Substitutions in a minibinder against a Methylophilus STAS domain protein

The target is a STAS domain-containing protein from Methylophilus.

Target sequence: MINTNEARCALTFSGELNIYNVAETLAQIKAEMSKTLPIYVDLSEVDEADAAGLQILMAIRLHTLSHGLAFQLENPSEAVMALIELSDMAGFFGVTQVLTDIAA

Starting binder sequence: MNVIEVENPGIEFVSLDVDDEEDKEAFEELKEEYDPVSFESDKGKGVRERIFRRRIDDDEADFVIVTVRSGKDKDAFDEHFDVIRELVFDD

Modelled complex:
Amino acid sequence: MINTNEARCALTFSGELNIYNVAETLAQIKAEMSKTLPIYVDLSEVDEADAAGLQILMAIRLHTLSHGLAFQLENPSEAVMALIELSDMAGFFGVTQVLTDIAA
Amino acid sequence: MNVIEVENPGIEFVSLDVDDEEDKEAFEELKEEYDPVSFESDKGKGVRERIFRRRIDDDEADFVIVTVRSGKDKDAFDEHFDVIRELVFDD
């Protein structure tokens, strides 16, 4: 049971988060995204992403910043993490990097 | 060329048309001003996206994120940019 202080908005994406899914993605965001609750973005089922997908995630983060809301990316796939690392946006998204990457 | 500019943090979303001469010139200026990190999504459709960042210091950067489109997928890029605008200016 997960019910300690649990008022939150969960956005769940699946499949491809890319330029060709933008209309579907927008419809989901407009239906689900809160202006008053913490926003949690579940990316565990996202198999592919491109920079347009990254830009959508950035826009969600900007939304949370402008409304003073907490934000978290949950379970980003390897595809999503690769984009975040390539773009050096871990700090922007509040994603803690594993320090073992500096040993490689 | 369409631009969405956000302050705090400093982010610009830029949509450029590869077939427009003014947009091509603007793209070359962005490459001279910023430290480009580029990646491409190319499923045989000619979509190119680039991220530019201005290094302010090691802990903070302004970002310019550029979508360079072919004319063949214009509707998808127009929808994408409209999505970004609605999310950013949702007030």
């Amino acid at each position: 049971m997960i019910n300690t202080n649990e008022a939150r908005c969960a956005l769940t994406f699946s499949g491809e988060l890319n330029i060709y899914n933008v209309a579907e993605t927008l419809a989901q965001i407009k239906a689900e995204m809160s202006k008053t609750l913490p926003i949690y973005v579940d990316l565990s089922e996202v198999d592919e992403a491109d920079a347009a997908g990254l830009q959508i995630l950035m826009a969600i983060r900007l939304h949370t910043l402008s409304h003073g809301l907490a934000f978290q990316l949950e379970n980003p796939s390897e595809a999503v993490m690769a984009l975040i690392e390539l773009s050096d946006m871990a700090g922007f998204f509040g994603v803690t990097q594993v320090l073992t990457d500096i040993a490689a | 060329m369409n631009v969405i500019e956000v302050e705090n943090p400093g982010i610009e979303f830029v949509s450029l048309d590869v077939d427009d001469e003014e947009d091509k010139e603007a793209f070359e200026e962005l490459k001279e001003e910023y430290d480009p990190v580029s990646f491409e999504s190319d499923k045989g459709k000619g979509v190119r996206e680039r991220i530019f960042r201005r290094r302010i210091d090691d802990d903070e950067a302004d970002f310019v994120i550029v979508t360079v489109r072919s004319g063949k997928d214009k509707d998808a890029f127009d929808e994408h940019f409209d999505v970004i605008r609605e999310l950013v200016f949702d007030d």

All structures and binding effects here are model predictions, so experiments might show something different.

Round 1. With Val6Leu + Ile11Leu in the binder, predicted affinity falls below that of the starting design, our first baseline. Binder Val6 rests against target Leu62, while Ile11, on the next strand, meets target Met58, Leu62 and Phe92. The variant cannot be placed reliably on the target. Leucine is also hydrophobic, so side-chain shape may matter at one or both positions.

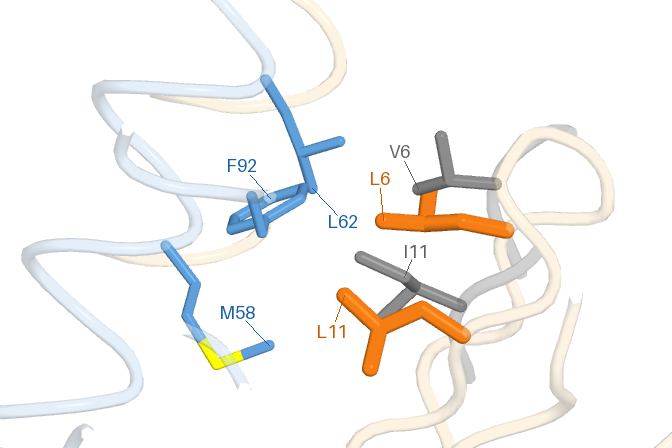
Ile11Leu and Val6Leu near target Met58, Leu62 and Phe92, with old side chains gray, new ones orange and target residues blue. Throughout, dashed lines are the polar contacts of just the one model drawn; the description keeps to bonds found in a majority of the models.

Round 2. The predicted effect of Asp73Glu + Glu86Asp + Leu87Ser is much weaker binding. In the baseline, loop residue Asp73 hydrogen-bonds to target Tyr20. On the binder's second helix, Glu86 forms a salt bridge with target Lys30, and Leu87 lies against target Ile29 and Ala59. No dependable complex emerges for the variant. Small, polar serine plausibly leaves that hydrophobic patch uncovered, though the other substitutions may contribute.

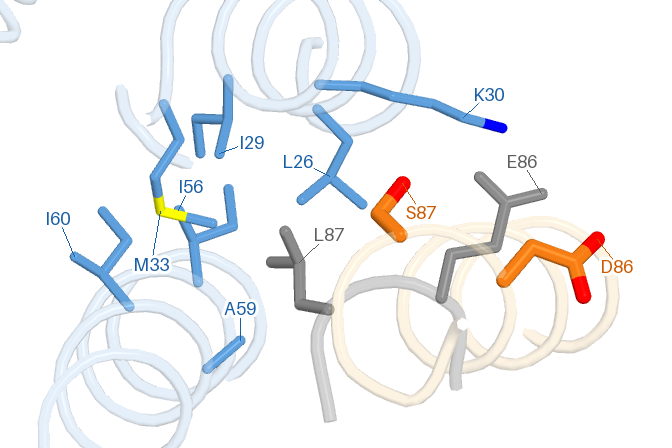
Leu87Ser and Glu86Asp with nearby target residues, including Ile29, Lys30 and Ala59.

Round 3. Phe39Glu + Lys45Arg + His80Tyr is predicted to disfavor complex formation. Strand residue Phe39 covers target Ala51, Leu83 and Leu86, whereas glutamate finds no lasting partner. Binder Arg45 still touches target Tyr20, and Tyr80 keeps the hydrogen bond to target Gln55 but loses target Ile56. Putting a charge in place of a ring beside leucines is a reasonable suspect, although it is not tested alone.

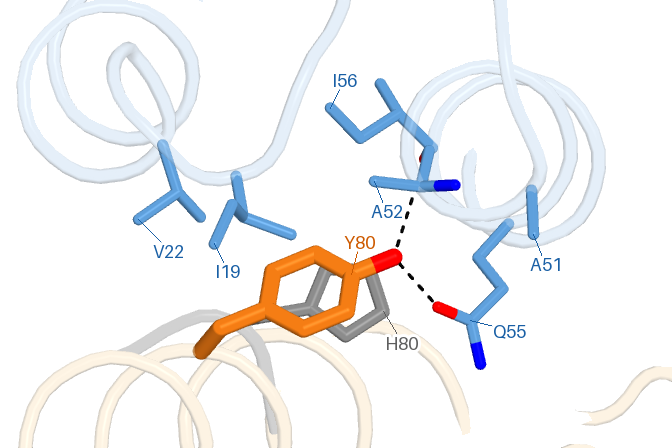
His80Tyr among target Ile19, Val22, Ala51, Ala52, Gln55 and Ile56.

Round 4. The Val47Thr + Glu49Ser + Arg53Lys + Ala76Leu variant is expected to bind more tightly than the baseline. On the binder's fourth strand, Glu49 sits near target Asp50, and neutral serine removes this pairing of negative charges while staying against target Ala51. Thr47 now meets target Ile19, and Lys53 preserves the salt bridge to target Asp88. On the helix, Leu76 reaches target Ile19 and Tyr20, where alanine only grazes the surface. Less repulsion and better hydrophobic coverage could both help. All four substitutions enter the baseline.

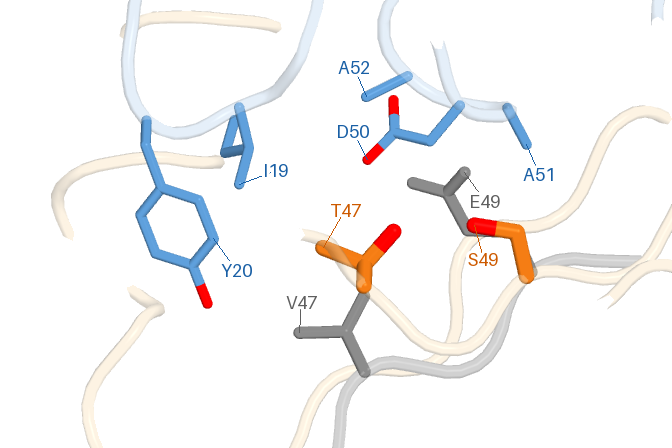
Glu49Ser and Val47Thr beside target Ile19, Tyr20, Asp50, Ala51 and Ala52.

Round 5. For Leu76Met + His80Tyr + Leu87Tyr + Asp90Asn, computed affinity is sharply down. Baseline Leu87 nestles among target Ile29, Met33, Ala59 and Ile60, His80 hydrogen-bonds to target Gln55, and Asp90 pairs with target Lys35. The tyrosines may be too bulky for this helix face, but the variant has no trustworthy placement in which to check.

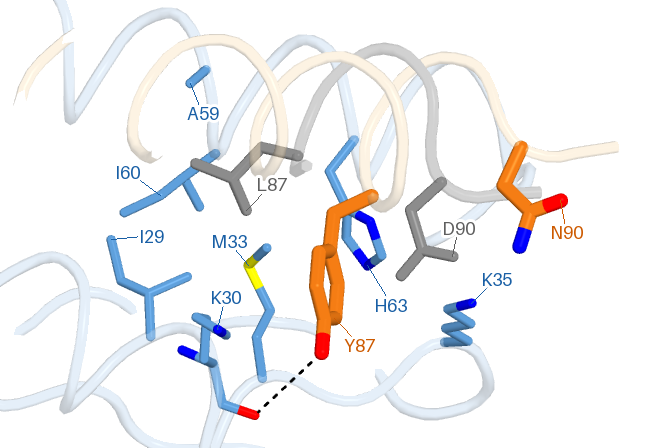
Leu87Tyr and Asp90Asn with target residues including Ile29, Met33, Lys35 and His63.

Round 6. The binder carrying Glu79His + Phe81Trp falls far short of the baseline in modelled binding. Helix position 79 trades target Val22 and Leu26 for Ala23, and tryptophan loses the contact that Phe81 makes with target Gln55. Binder Leu76 also comes away from target Ile19. The larger rings may disturb how the helix sits.

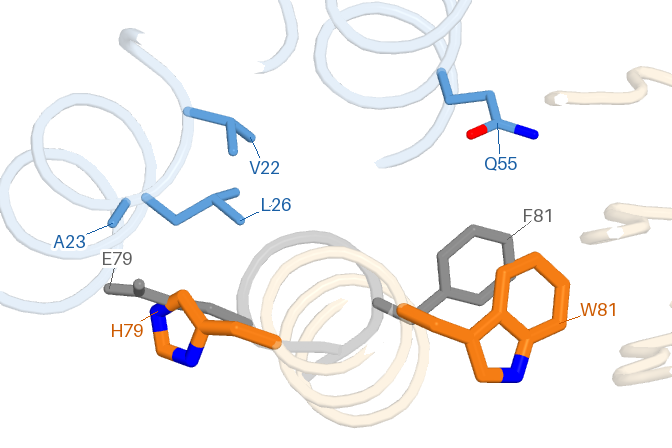
Glu79His and Phe81Trp near target Val22, Ala23, Leu26 and Gln55.

Round 7. With Val6Lys + Phe63Asn + Glu79Met, predicted affinity is essentially unaltered, and the baseline stays. Lys6 still touches target Leu62, and Asn63, on the fifth strand, still touches target Met89. Met79 keeps target Leu26 while exchanging Val22 for Ala23. These binder positions seem to tolerate some quite different chemistry, unless gains and losses are cancelling.

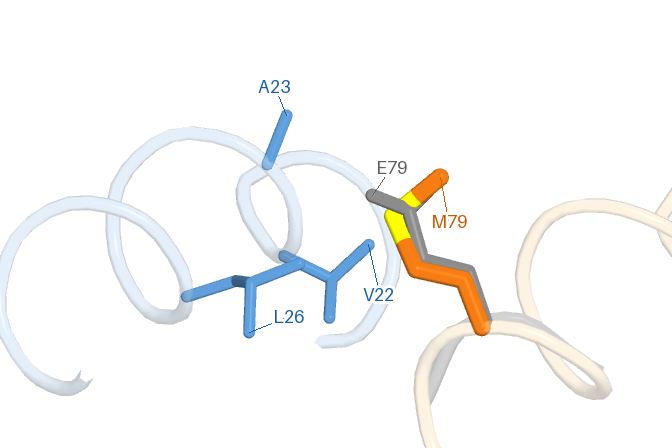
Glu79Met beside target Val22, Ala23 and Leu26.

Round 8. The expected effect of Phe63Leu + Phe81Ile + Val83Phe is weaker binding. Leu63 loses target Met89, and Ile81 loses target Gln55. Helix position 83 keeps target Leu26 but leaves Ile56 for Ile29 and Lys30. As in round 6, replacing binder Phe81 accompanies a decline, which suggests that its ring is useful without establishing it.

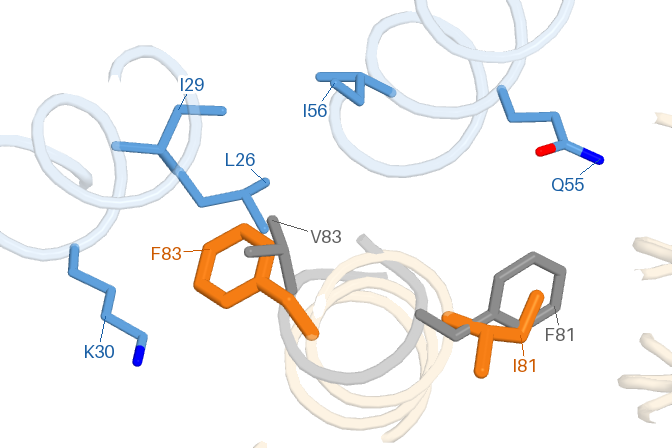
Val83Phe and Phe81Ile near target Leu26, Ile29, Lys30, Gln55 and Ile56.

Round 9. Ile11Ser + Ser49Trp + Asp73Leu + Phe77Asp strongly disfavors complex formation in the model, and no credible binding arrangement is found. Baseline Ile11 covers target Met58, Leu62 and Phe92, and Phe77 covers target Ile19, so polar replacements probably give up hydrophobic contact at both sites. Tryptophan may also crowd the space that Ser49 occupies beside target Ala51.

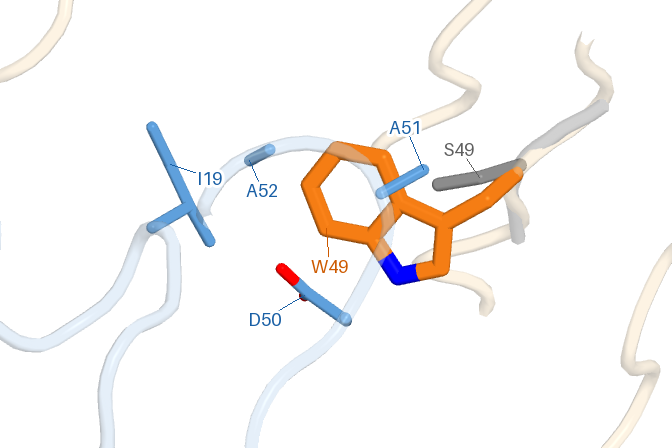
Ser49Trp, with the variant laid onto the baseline's pose, near target Ile19, Asp50, Ala51 and Ala52.

Round 10. The Ile11Phe + Leu76Ile + Asp91Gln variant is predicted to bind less tightly than the baseline. Phe11 keeps isoleucine's partners and adds target Met89, but Ile76 loses target Tyr20, and Gln91 gives up a faint contact with target Lys35. The backbone hydrogen bond between binder Leu87 and target His63 also disappears. An added contact in one place need not make a better interface overall.

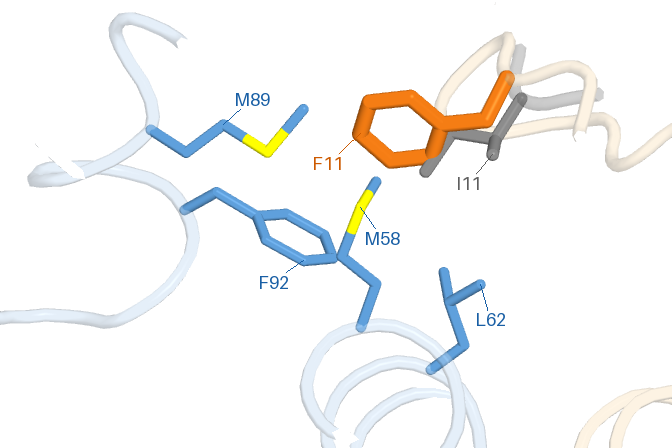
Ile11Phe among target Met58, Leu62, Met89 and Phe92.

Round 11. For Gly46Pro + Phe63Leu + Phe77Val + Asp91Asn, computed affinity is roughly flat, so none is carried forward. Leu63 reaches target Met58 and Ser87 as well as Met89, and Asn91 gains a backbone hydrogen bond with target Lys35. Meanwhile, the smaller Val77 only brushes target Ile19, and Pro46 has no stable partner. These changes may offset one another.

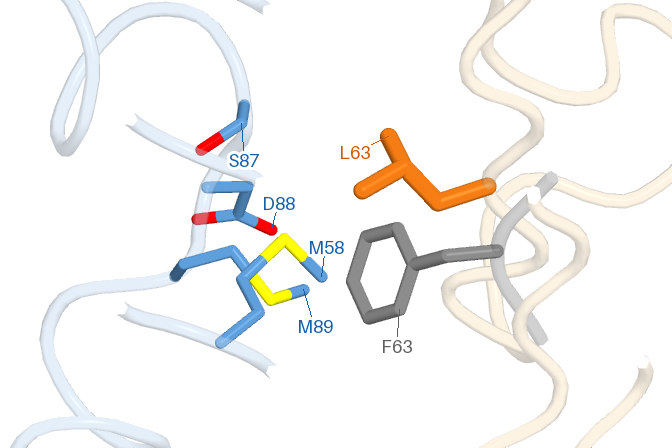
Phe63Leu beside target Met58, Ser87, Asp88 and Met89.

Round 12. The binder carrying Val6Glu + Lys45Arg + Lys53Arg greatly underperforms the baseline in predicted binding. The local contacts do not explain this: Glu6 still meets target Leu62, Arg45 settles against target Tyr20, and Arg53 retains the salt bridge to target Asp88. Losses elsewhere may matter, including binder Ile51's contact with target Leu54 and binder Ile65's backbone hydrogen bond with target Gln55.

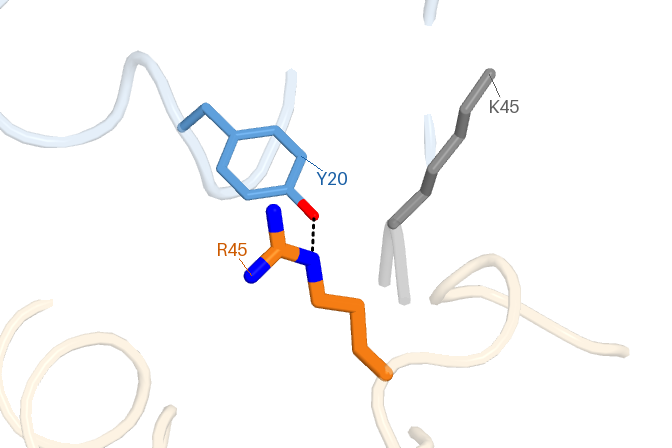
Lys45Arg beside target Tyr20, with the old binder laid onto the new pose.

Round 13. With Phe13Glu + Lys45His + Glu79Lys + Asp90Asn, predicted affinity is severely compromised, and the variant's position on the target is uncertain. In the baseline, strand residue Phe13 spans target Gln55, Met58 and Leu62. Burying a carboxylate on this largely nonpolar surface would probably be costly, though the charge reversal at binder position 79 and the other substitutions could share the blame.

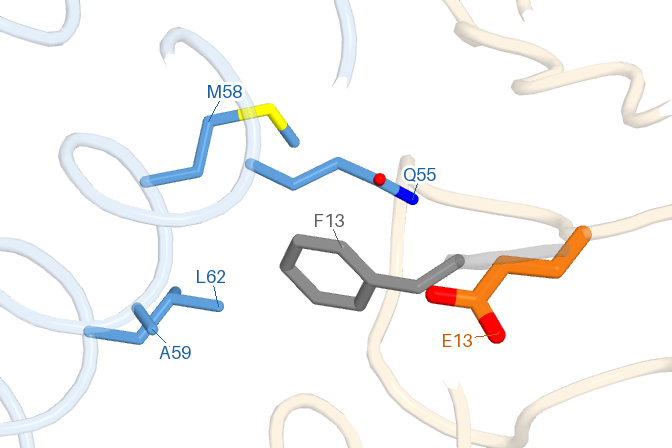
Phe13Glu near target Gln55, Met58, Ala59 and Leu62.

Round 14. The predicted effect of Phe63Leu + Asp90Gly is stronger binding, and both substitutions join the baseline. Leu63 maintains contact with target Met89 using a smaller hydrophobic side chain. Gly90, in the binder's tail, gives up the salt bridge to target Lys35, so the contacts offer no clear reason for the gain. Exposed salt bridges often contribute little because water competes for both charges. Phe63Leu also appears in rounds 8 and 11 without a net gain, so it cannot simply take the credit.

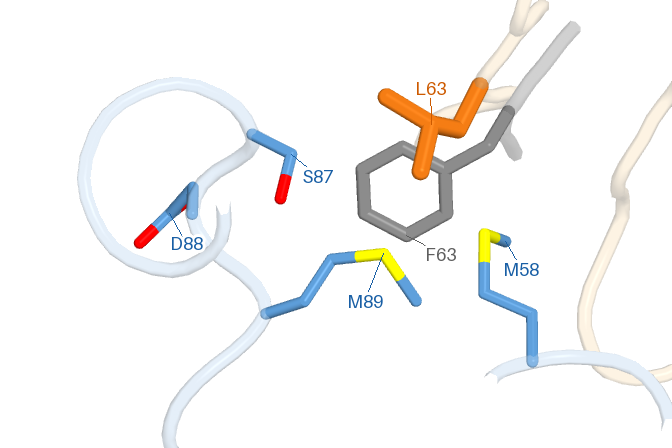
Phe63Leu with target Met58, Ser87, Asp88 and Met89 around it.

Round 15. Ser15Phe + Asp42Tyr + Val83Met is expected to disfavor complex formation strongly. At two previously unengaged positions, Phe15 skims target Gln55 and Tyr42 skims target Ile19 and Asp50. Met83 keeps target Leu26 but exchanges Ile29 for Val22 and Ile56. The binder shifts as a whole, and its Phe77 leaves target Ile19. Together with round 8, this hints that position 83 prefers a compact side chain.

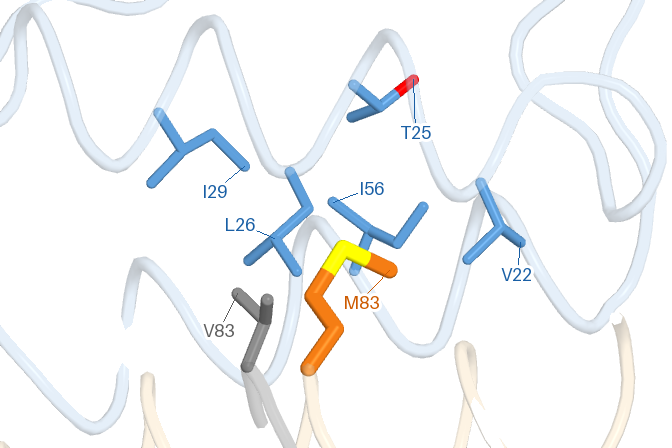
Val83Met among target Val22, Thr25, Leu26, Ile29 and Ile56.

Round 16. The Ser15Phe + Arg50Tyr + Asp91Asn variant should, by prediction, bind more tightly than the baseline, which it replaces. None of the old side chains holds a lasting target contact. Now Asn91 makes a backbone hydrogen bond with target Lys35, while strand residues Phe15 and Tyr50 lightly touch target Gln55 and Ala51, respectively. Elsewhere, binder Thr47, Ile51 and Leu63 gain contacts, although backbone hydrogen bonds with target Gln55 are lost. The benefit may come from a subtle resettling of the sheet.

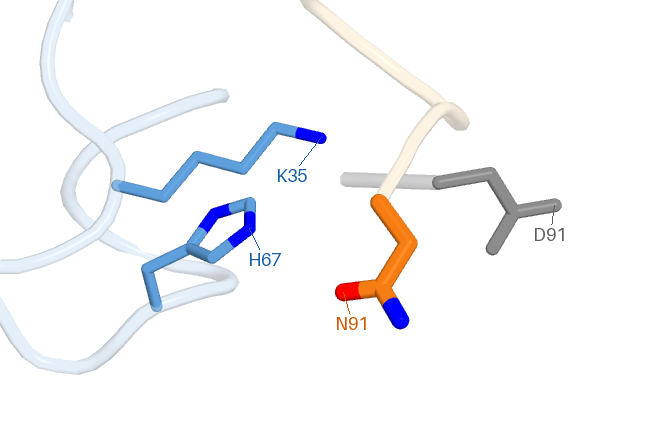
Asp91Asn near target Lys35 and His67, with the old binder laid onto the new pose.

Round 17. For Asp42Tyr + Thr67Ile, computed affinity drops steeply. Loop residue Tyr42 gains contact with target Ile19 and a hydrogen bond to target Asp50, while Ile67 loses threonine's light contact with target Ile19 and Gln55. Binder Leu63, Leu76 and His80 lose target Met58, Ala23 and Leu26, respectively. Both variants containing Asp42Tyr fare badly, so the ring may disturb the wider fit, but neither isolates it.

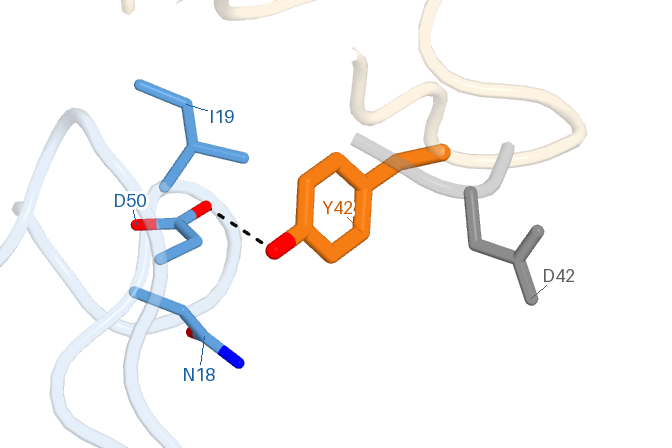
Asp42Tyr near target Asn18, Ile19 and Asp50, with the old binder laid onto the new pose.

The best design is the round 16 variant, predicted to bind far better than the start. It carries Ser15Phe + Val47Thr + Glu49Ser + Arg50Tyr + Arg53Lys + Phe63Leu + Ala76Leu + Asp90Gly + Asp91Asn.

Final binder sequence: MNVIEVENPGIEFVFLDVDDEEDKEAFEELKEEYDPVSFESDKGKGTRSYIFKRRIDDDEADLVIVTVRSGKDKDLFDEHFDVIRELVFGN

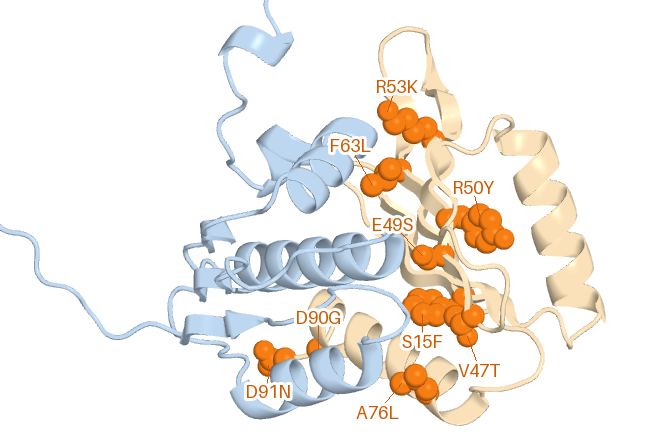
The final complex, with the target pale blue, the binder pale orange and side chains that differ from the start shown as orange spheres.

The predictions favor a binder that covers this target's helices with well-fitted hydrophobic side chains, though substitutions always come in groups and each preference is an inference. On the binder's sheet, Ile11 and Phe13 cover the target's Met58, Leu62 and Phe92 patch, Phe39 covers target Leu83 and Leu86, and Leu63 meets target Met89. Binder Ile51 and Ile65 lie against target Ala51 and Leu54. On the helix, aliphatic Leu76, Val83, Ile84, Leu87 and Val88 follow the target surface from Val22 to His63.

Among polar positions, the favored design has His80 hydrogen-bonding to target Gln55, Lys53 opposite target Asp88, and a small neutral residue at 49, near target Asp50. Its tail meets target Lys35 through a backbone hydrogen bond from Asn91 and does without a salt bridge there.

The predictions argue against polar or charged replacements at binder positions 11, 13, 39 and 87, an acid at 49, larger side chains at 80, 83 and 87, replacing Phe81, and tyrosine at 42. Even hydrophobic swaps at 11 and 76 accompany weaker predicted binding, so shape deserves as much attention as hydrophobicity.